User: A helical tyrosine sits amid nonpolar side chains and arginines at this site on a STAS/SEC14 domain-containing protein from Bosea. The binder is a nanobody, numbered sequentially along its chain.

Target: MQVVDDRAWPLVRLTVPKVIADDEADAVIAALEAVIARGSRFALIFDGPERPEASPRFDRLYREWSRRRRGDLGRLVLGAVRIERDETRRRAMLGTMLDAALAAIMPYPFKVVGSEAEAQQMAEAWLEAGP

Starting binder: EVQLVESGGGLVQAGGSLRLSCAASGFTVSTMNMGWYRQAPGKQRVVVASIATDGSTNYANSVKGRFTISRDNAKNTVYLQMNSLKPEDTAVYYCARFMEILGNAERSWGQGTQVTVSS

This is the structural model for those sequences.
């Protein structure tokens, strides 16, 4: 399974799978770590229909990794955009993200859009503006 | 299974104090961002206080200086100390946990506890 696609660096795509099993968890975390380990700034596109059905092992490893790397995420991710094509789910996600408590925990700018074209435009704008 | 059970609500006169408790099960409160929300009749549910995994806290301006969020990791419980209560604080108060996983923001809450502040 391939979650991270960085072939268009500095544009990085995360394609969220439906399922992440226990024996896949470490490999997914290692792929996320490799993006950060490049040490250069990038823009992030999240794609996929919803939260994966992830094992307890993946959930624990992801929380530990994101906490450990919070400073690096804030420094290196110029912005992240999530594609949610279903209007109802997109409105629900936007309502949650406008919540001040959730906004405070995100280490980088975060947006939700309805199409690939919107996501690419937003990511390109972050890359052009730079820090 | 994740559960959040609020308690400590009730009727109190303006100027009084209440302490709300949120007993959590199915996860460890210190590993999650936790918060208190409230919903007044006919209004949207809004955050009033939050505590992050590193212990840092945030408050809505309307309650800053009067409300204090805290946690007791040994009891797996989050508290909201509410002082100098006003009729405007009347609402159902909800304990929440929230997190982000792979670009998906998630929030869970309990059933809520009613706080009524009379003048």
């Amino acid at each position: 399974m391939q979650v991270v696609d960085d072939r268009a660096w500095p544009l990085v795509r995360l394609t969220v799978p439906k399922v992440i099993a226990d024996d896949e968890a470490d490999a997914v975390i290692a792929a996320l770590e490799a993006v950060i380990a490049r040490g250069s700034r990038f823009a992030l596109i999240f794609d996929g229909p919803e939260r994966p059905e992830a094992s307890p092992r993946f959930d624990r490893l992801y929380r530990e990794w994101s906490r450990r790397r919070r400073g690096d995420l804030g420094r290196l991710v110029l912005g992240a955009v999530r594609i949610e094509r279903d209007e109802t789910r997109r409105r629900a996600m936007l309502g949650t993200m406008l919540d001040a408590a959730l906004a405070a925990i995100m280490p980088y700018p975060f947006k939700v859009v309805g199409s690939e074209a919107e996501a690419q435009q937003m990511a390109e704008a972050w890359l052009e503006a730079g820090p | 299974e994740v559960q959040l059970v609020e308690s400590g609500g009730g009727l109190v006169q303006a100027g009084g104090s209440l302490r709300l408790s949120c007993a959590a099960s199915g996860f460890t409160v210190s590993t999650m961002n936790m918060g208190w929300y409230r919903q007044a009749p006919g209004k949207q549910r809004v955050v009033v206080a939050s505590i992050a995994t590193d212990g840092s806290t945030n408050y809505a301006n309307s309650v800053k200086g009067r409300f204090t969020i805290s946690r007791d990791n040994a009891k797996n419980t989050v508290y909201l100390q509410m002082n100098s209560l006003k009729p405007e604080d009347t609402a159902v108060y909800y304990c929440a946990r929230f997190m982000e996983i792979l670009g998906n923001a998630e929030r869970s809450w309990g059933q809520g506890t009613q706080v009524t502040v009379s003048s």

Reply: That tyrosine is target Y62, which meets E100, I101 and L102 of the binder's CDR3 loop. All structures and binding effects here are computed, with none tested experimentally. Each design is built on, and ranked against, the best design so far.

User: Briefly: G103→M in the binder, and binding?

Reply: Impairs it greatly, by prediction. This CDR3 glycine only brushes target F46, R82 and F110, and with methionine the binder has no reliable placement. The loop may lie too close to the target here to admit a long side chain.

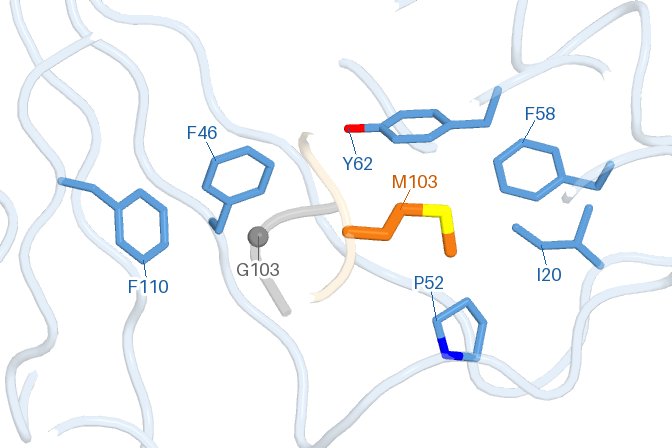
G103→M overlaid on the earlier pose near target F46, Y62 and F110, with the old side chain gray, the new one orange and target residues blue. Each close-up shows one of several predicted models, with close polar atoms joined by dashes; a bond that most other predictions lack is treated as absent in the text.

User: L102→F: good idea or bad idea for binding?

Reply: Bad idea; predicted binding drops. Binder L102 nestles among target V16, P52, F58 and Y62, and its backbone hydrogen-bonds to Y62. Phenylalanine leaves the pose uncertain. It is also hydrophobic, so its larger, rigid ring is the likely problem.

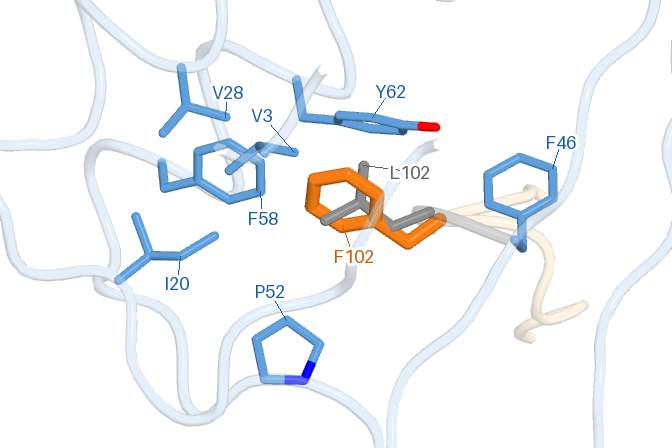
L102→F beside target P52, F58 and Y62.

User: Does N33→E make this a better binder?

Reply: No, it is predicted to be about the same. N33 in CDR1 rests against target I105, while glutamate finds no lasting partner, which suggests that this contact adds little. The starting design stays in place.

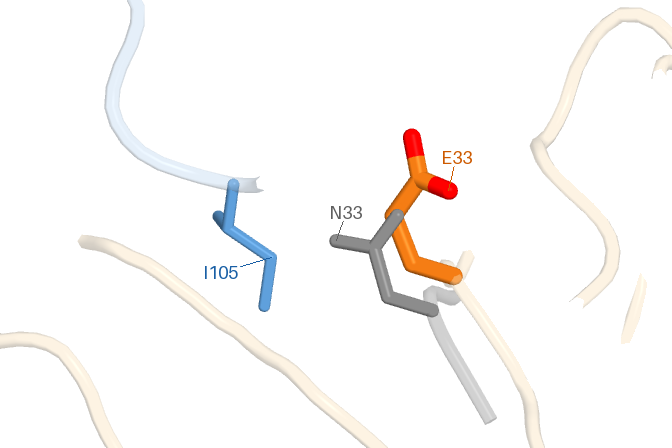
N33→E near target I105.

User: Evaluate N33→S + S50→D + G103→Y + R107→S: better binder, worse binder, or equivalent?

Reply: A far worse binder, as modelled. Beforehand, binder N33 touches target I105, S50 in CDR2 grazes target A101, and R107 in CDR3 forms a salt bridge with target D99. Afterwards no dependable complex emerges. Replacing the glycine is a suspect again, but the four effects cannot be separated.

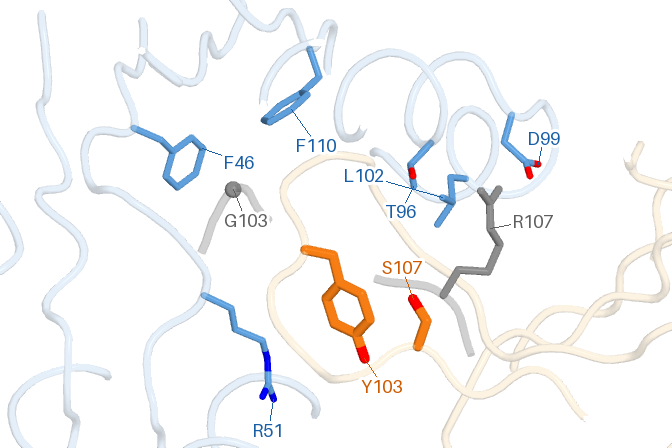
G103→Y and R107→S overlaid on the earlier pose, with target F46, D99 and F110.

User: Briefly: F98→L and binding?

Reply: Improves it, in the predictions. F98 in CDR3 lies against target A101, L102 and I105, and leucine keeps the first two. Binder L102 gains target L32, while binder N33 loses target I105 and framework V47 loses target A101. A smaller side chain may let the loop settle more comfortably. This becomes the best design so far.

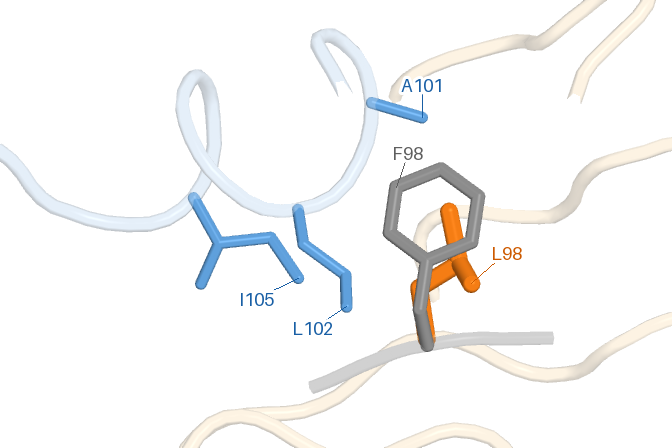
F98→L beside target A101, L102 and I105.

User: Is I101→L a good idea or a bad one?

Reply: A bad one; computed binding falls. Binder I101 contacts target R51, D59 and Y62. Leucine keeps Y62 but trades the others for target F58, and binder L102 loses target L32. The two side chains are the same size, so where they branch seems to matter.

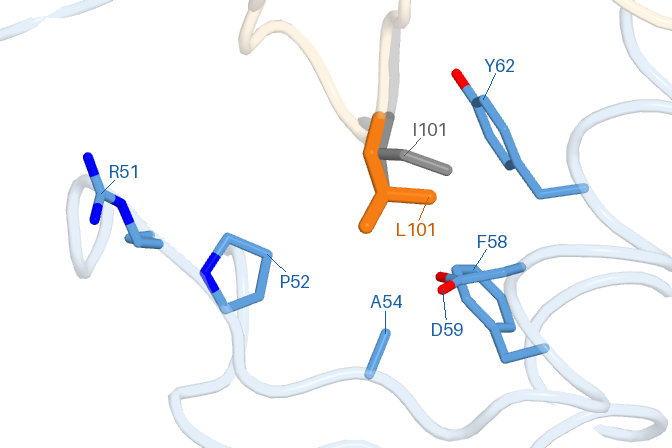
I101→L among target R51, F58, D59 and Y62.

User: Does R107→F make it a better binder?

Reply: No, expected binding is much the same. The salt bridge to target D99 goes, as does the hydrogen bond from framework Y37 to that aspartate. The binder shifts, laying phenylalanine against target M97, L98 and A101 and bringing binder T53 onto target R67. New packing plausibly offsets the lost polar bonds. The best design so far keeps R107.

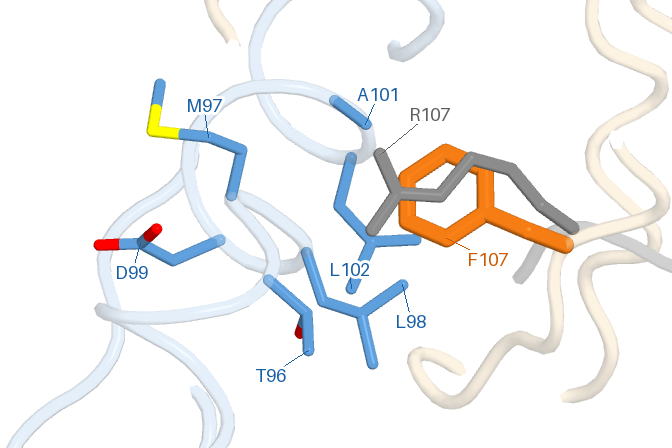
R107→F near target M97, L98, D99 and A101.

User: Evaluate R107→E: better, worse, or equivalent?

Reply: Much worse, by prediction. Again the binder shifts, and both its position 107 and its Y37 let go of target D99. Glutamate, however, only skims target L98, and binder L98 loses target A101. A negative charge probably repels the aspartate while offering no nonpolar packing in return.

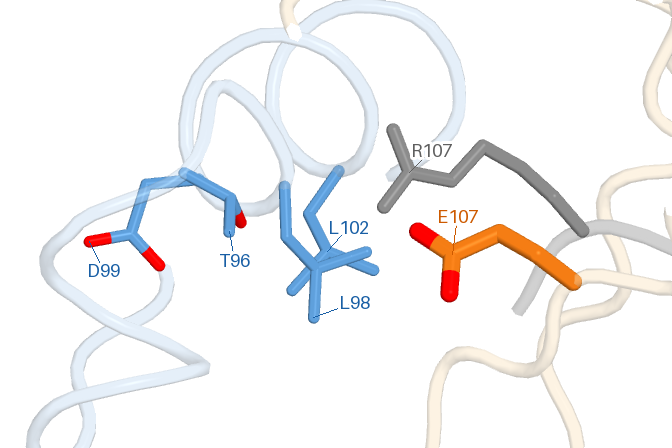
R107→E near target L98, D99 and L102.

User: Briefly: T31→V + M32→Q + L102→V + N104→S and binding?

Reply: Sharply impairs predicted binding. In CDR1, position 31 still just grazes target R67, while glutamine loses methionine's contact with target R63. In CDR3, valine gives up target L32 and P52 and a backbone hydrogen bond to target R82. Serine adds hydrogen bonds to target R82 and the backbone of target E50. The lost packing may outweigh those gains, though no single edit can be blamed.

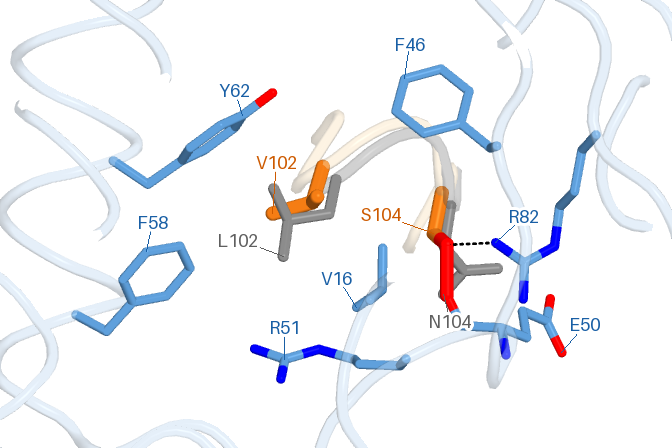
L102→V and N104→S with target V16, E50, F58, Y62 and R82.

User: G103→Y: good idea or bad idea?

Reply: Bad idea; modelled binding drops steeply. The glycine lightly touches target F46, Y62, R82, M106 and F110, and tyrosine yields no trustworthy pose. With both a flexible chain and a ring faring badly here, lack of room is a likely cause. The loop may also need glycine's backbone freedom.

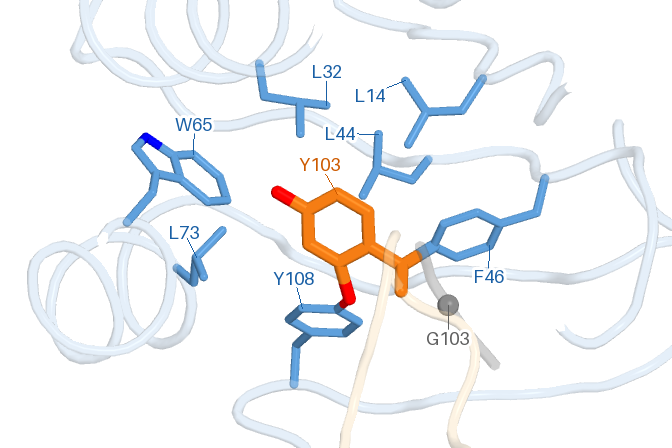
G103→Y with target L32, F46, W65 and Y108.

User: Does L98→F + I101→L + G103→Q + E106→K make a better binder?

Reply: No, a far worse one is predicted, with an arrangement too uncertain to read contacts from. The design undoes the favorable leucine at binder position 98, repeats I101→L and replaces the glycine. It also puts a positive charge where binder E106 forms a salt bridge with target R51. Any of these could contribute.

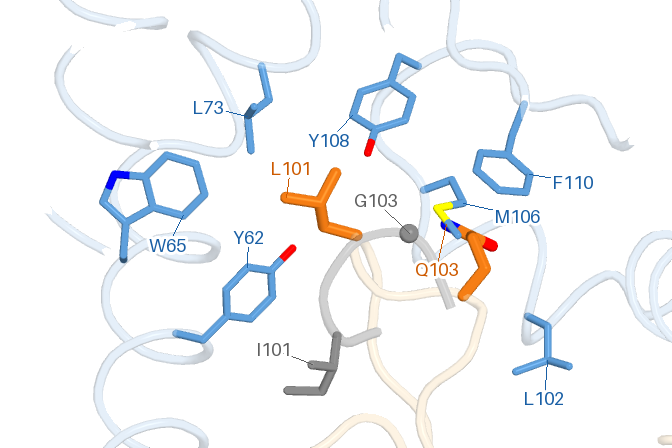
I101→L and G103→Q overlaid on the earlier pose, with target Y62, M106 and F110.

User: Evaluate E100→A: better binder, worse binder, or equivalent?

Reply: A much worse binder, as computed. Binder E100 hydrogen-bonds to target Y62 and lies against that ring and target I105 and M106. Alanine has neither the reach nor a side-chain acceptor, which may be why no clear binding mode appears.

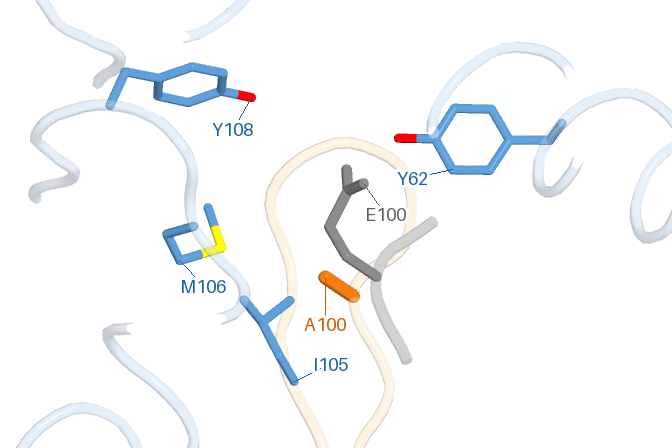
E100→A near target Y62, I105 and M106.

User: Briefly: E100→S and binding?

Reply: Severely impairs it in the predictions, again without a credible pose. Serine can form hydrogen bonds, so polarity alone seems insufficient. Glutamate's length probably lets it reach target Y62 while covering target I105 and M106, and its charge may matter too.

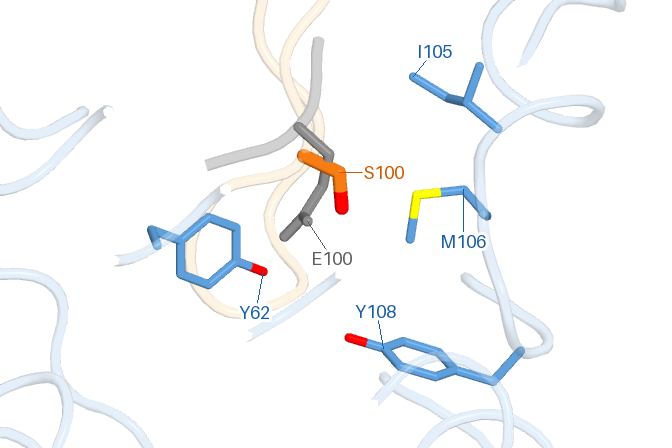
E100→S near target Y62, I105 and M106.

User: M32→F: good idea or bad idea for binding?

Reply: Good idea; predicted affinity rises. Both side chains lean on target R63, but an aromatic face can pair well with arginine's flat, positive end, which may explain the gain. The backbone of binder T31 also picks up a hydrogen bond to R63, although binder L102 loses target L32. The best design so far now carries F98→L + M32→F.

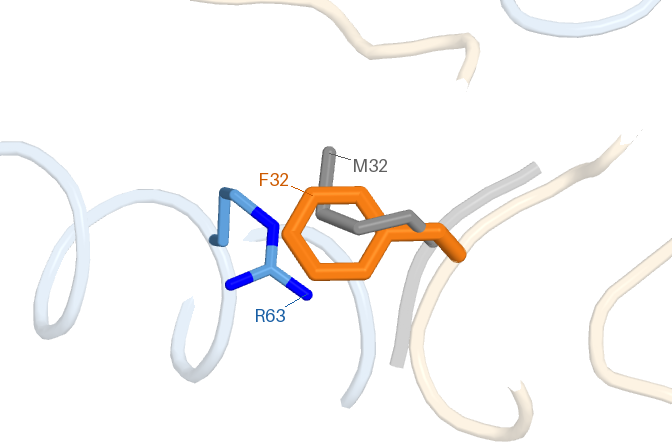
M32→F beside target R63.

User: Does E106→Q make this a better binder?

Reply: No, a worse one, as modelled. Binder E106 forms a salt bridge with target R51, whereas glutamine hardly reaches target R51 and L102. Binder I101 and N104 also lose R51, and binder L102 loses target P52. Since the shape changes little, the charge probably helps hold that arginine against the loop.

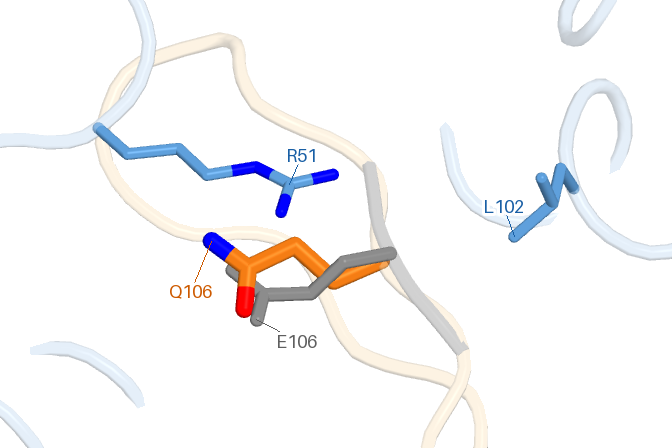
E106→Q near target R51 and L102.

User: Evaluate R107→W: better, worse, or equivalent?

Reply: Far worse, by prediction. The arginine pairs with target D99 and touches target L102, while the tryptophan design cannot be placed with any certainty. Phenylalanine is tolerated here, albeit without M32→F, so lost charge is unlikely to be the whole cause. The larger ring may not fit.

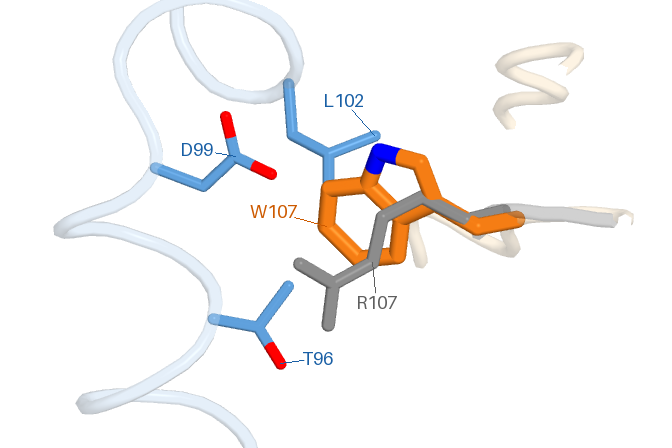
R107→W overlaid on the earlier pose, with target T96, D99 and L102.

User: Briefly: E106→Y and binding?

Reply: Greatly impairs computed binding. Tyrosine still lies against target R51 but cannot form the salt bridge. Binder I101 loses target R51 and D59, and binder L102 loses target P52, though binder N104 gains a hydrogen bond to target R82. Added bulk may compound the loss of charge seen with glutamine.

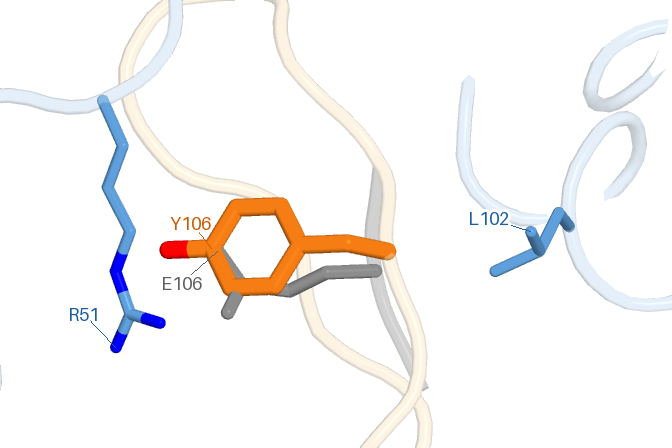
E106→Y near target R51 and L102.

User: M99→W + N104→F + A105→F + E106→Y: good idea or bad idea?

Reply: Good idea; expected affinity rises, and all four CDR3 edits are kept. Where binder N104 meets target E50 and R51, phenylalanine also reaches target V16, P52 and R82. Where binder A105 meets only target L102, phenylalanine adds target L98, I105, M106 and F110. Binder W99 rests on target R63 as methionine does, and binder Y106 touches target R51 without a salt bridge. Broader nonpolar burial plausibly outweighs that loss. E106→Y is harmful alone, so the other edits appear to compensate or change its surroundings, but none can be credited individually.

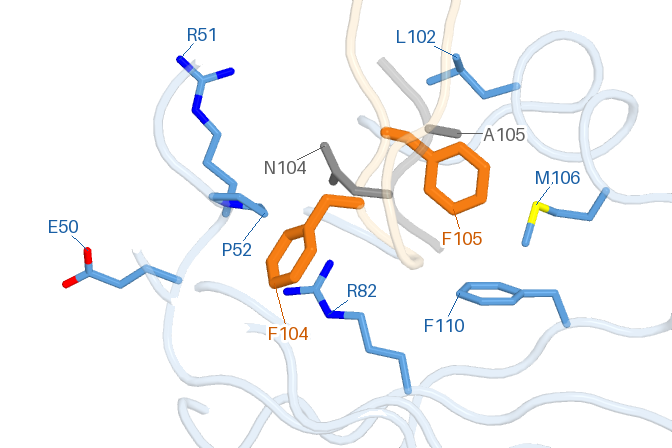
N104→F and A105→F with target E50, R51, P52, R82, L102, M106 and F110.

User: Which design ranks highest overall, and what does this target want from a binder?

Reply: The design with M32→F + F98→L + M99→W + N104→F + A105→F + E106→Y. It is predicted to bind far better than the start, and its interface is modelled with confidence.

Final binder: EVQLVESGGGLVQAGGSLRLSCAASGFTVSTFNMGWYRQAPGKQRVVVASIATDGSTNYANSVKGRFTISRDNAKNTVYLQMNSLKPEDTAVYYCARLWEILGFFYRSWGQGTQVTVSS

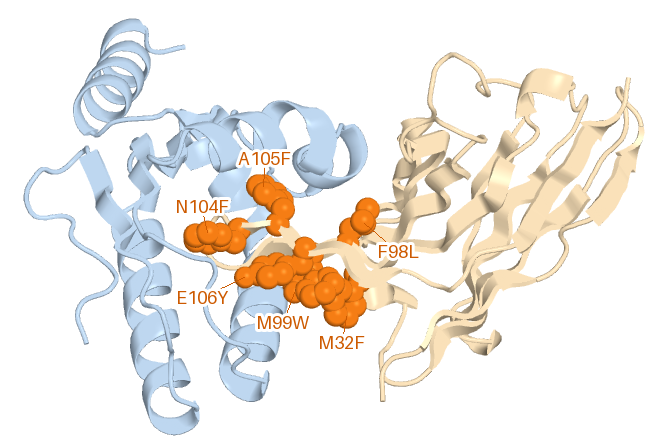
The whole final complex, with the target pale blue, the binder pale orange and the side chains that differ from the start as orange spheres.

The predictions favor a CDR3 closely fitted around target Y62. On the binder, that means glutamate at 100 for reach and hydrogen bonding, isoleucine at 101 and leucine at 102 for shape-matched packing, and glycine at 103, where room seems scarce.

Around that core, they favor leucine at binder position 98 against target A101 and L102, and phenylalanine at binder position 32 against target R63. Aromatics at binder positions 99, 104, 105 and 106 are favored as a set, with the two phenylalanines covering more of the target. Without that set, binder position 106 does best as glutamate paired with target R51. Binder R107 suits target D99, though phenylalanine does about as well in a shifted pose.

They argue against bulky side chains at binder position 103, short ones at 100, leucine at 101, phenylalanine at 102, and glutamate or tryptophan at 107.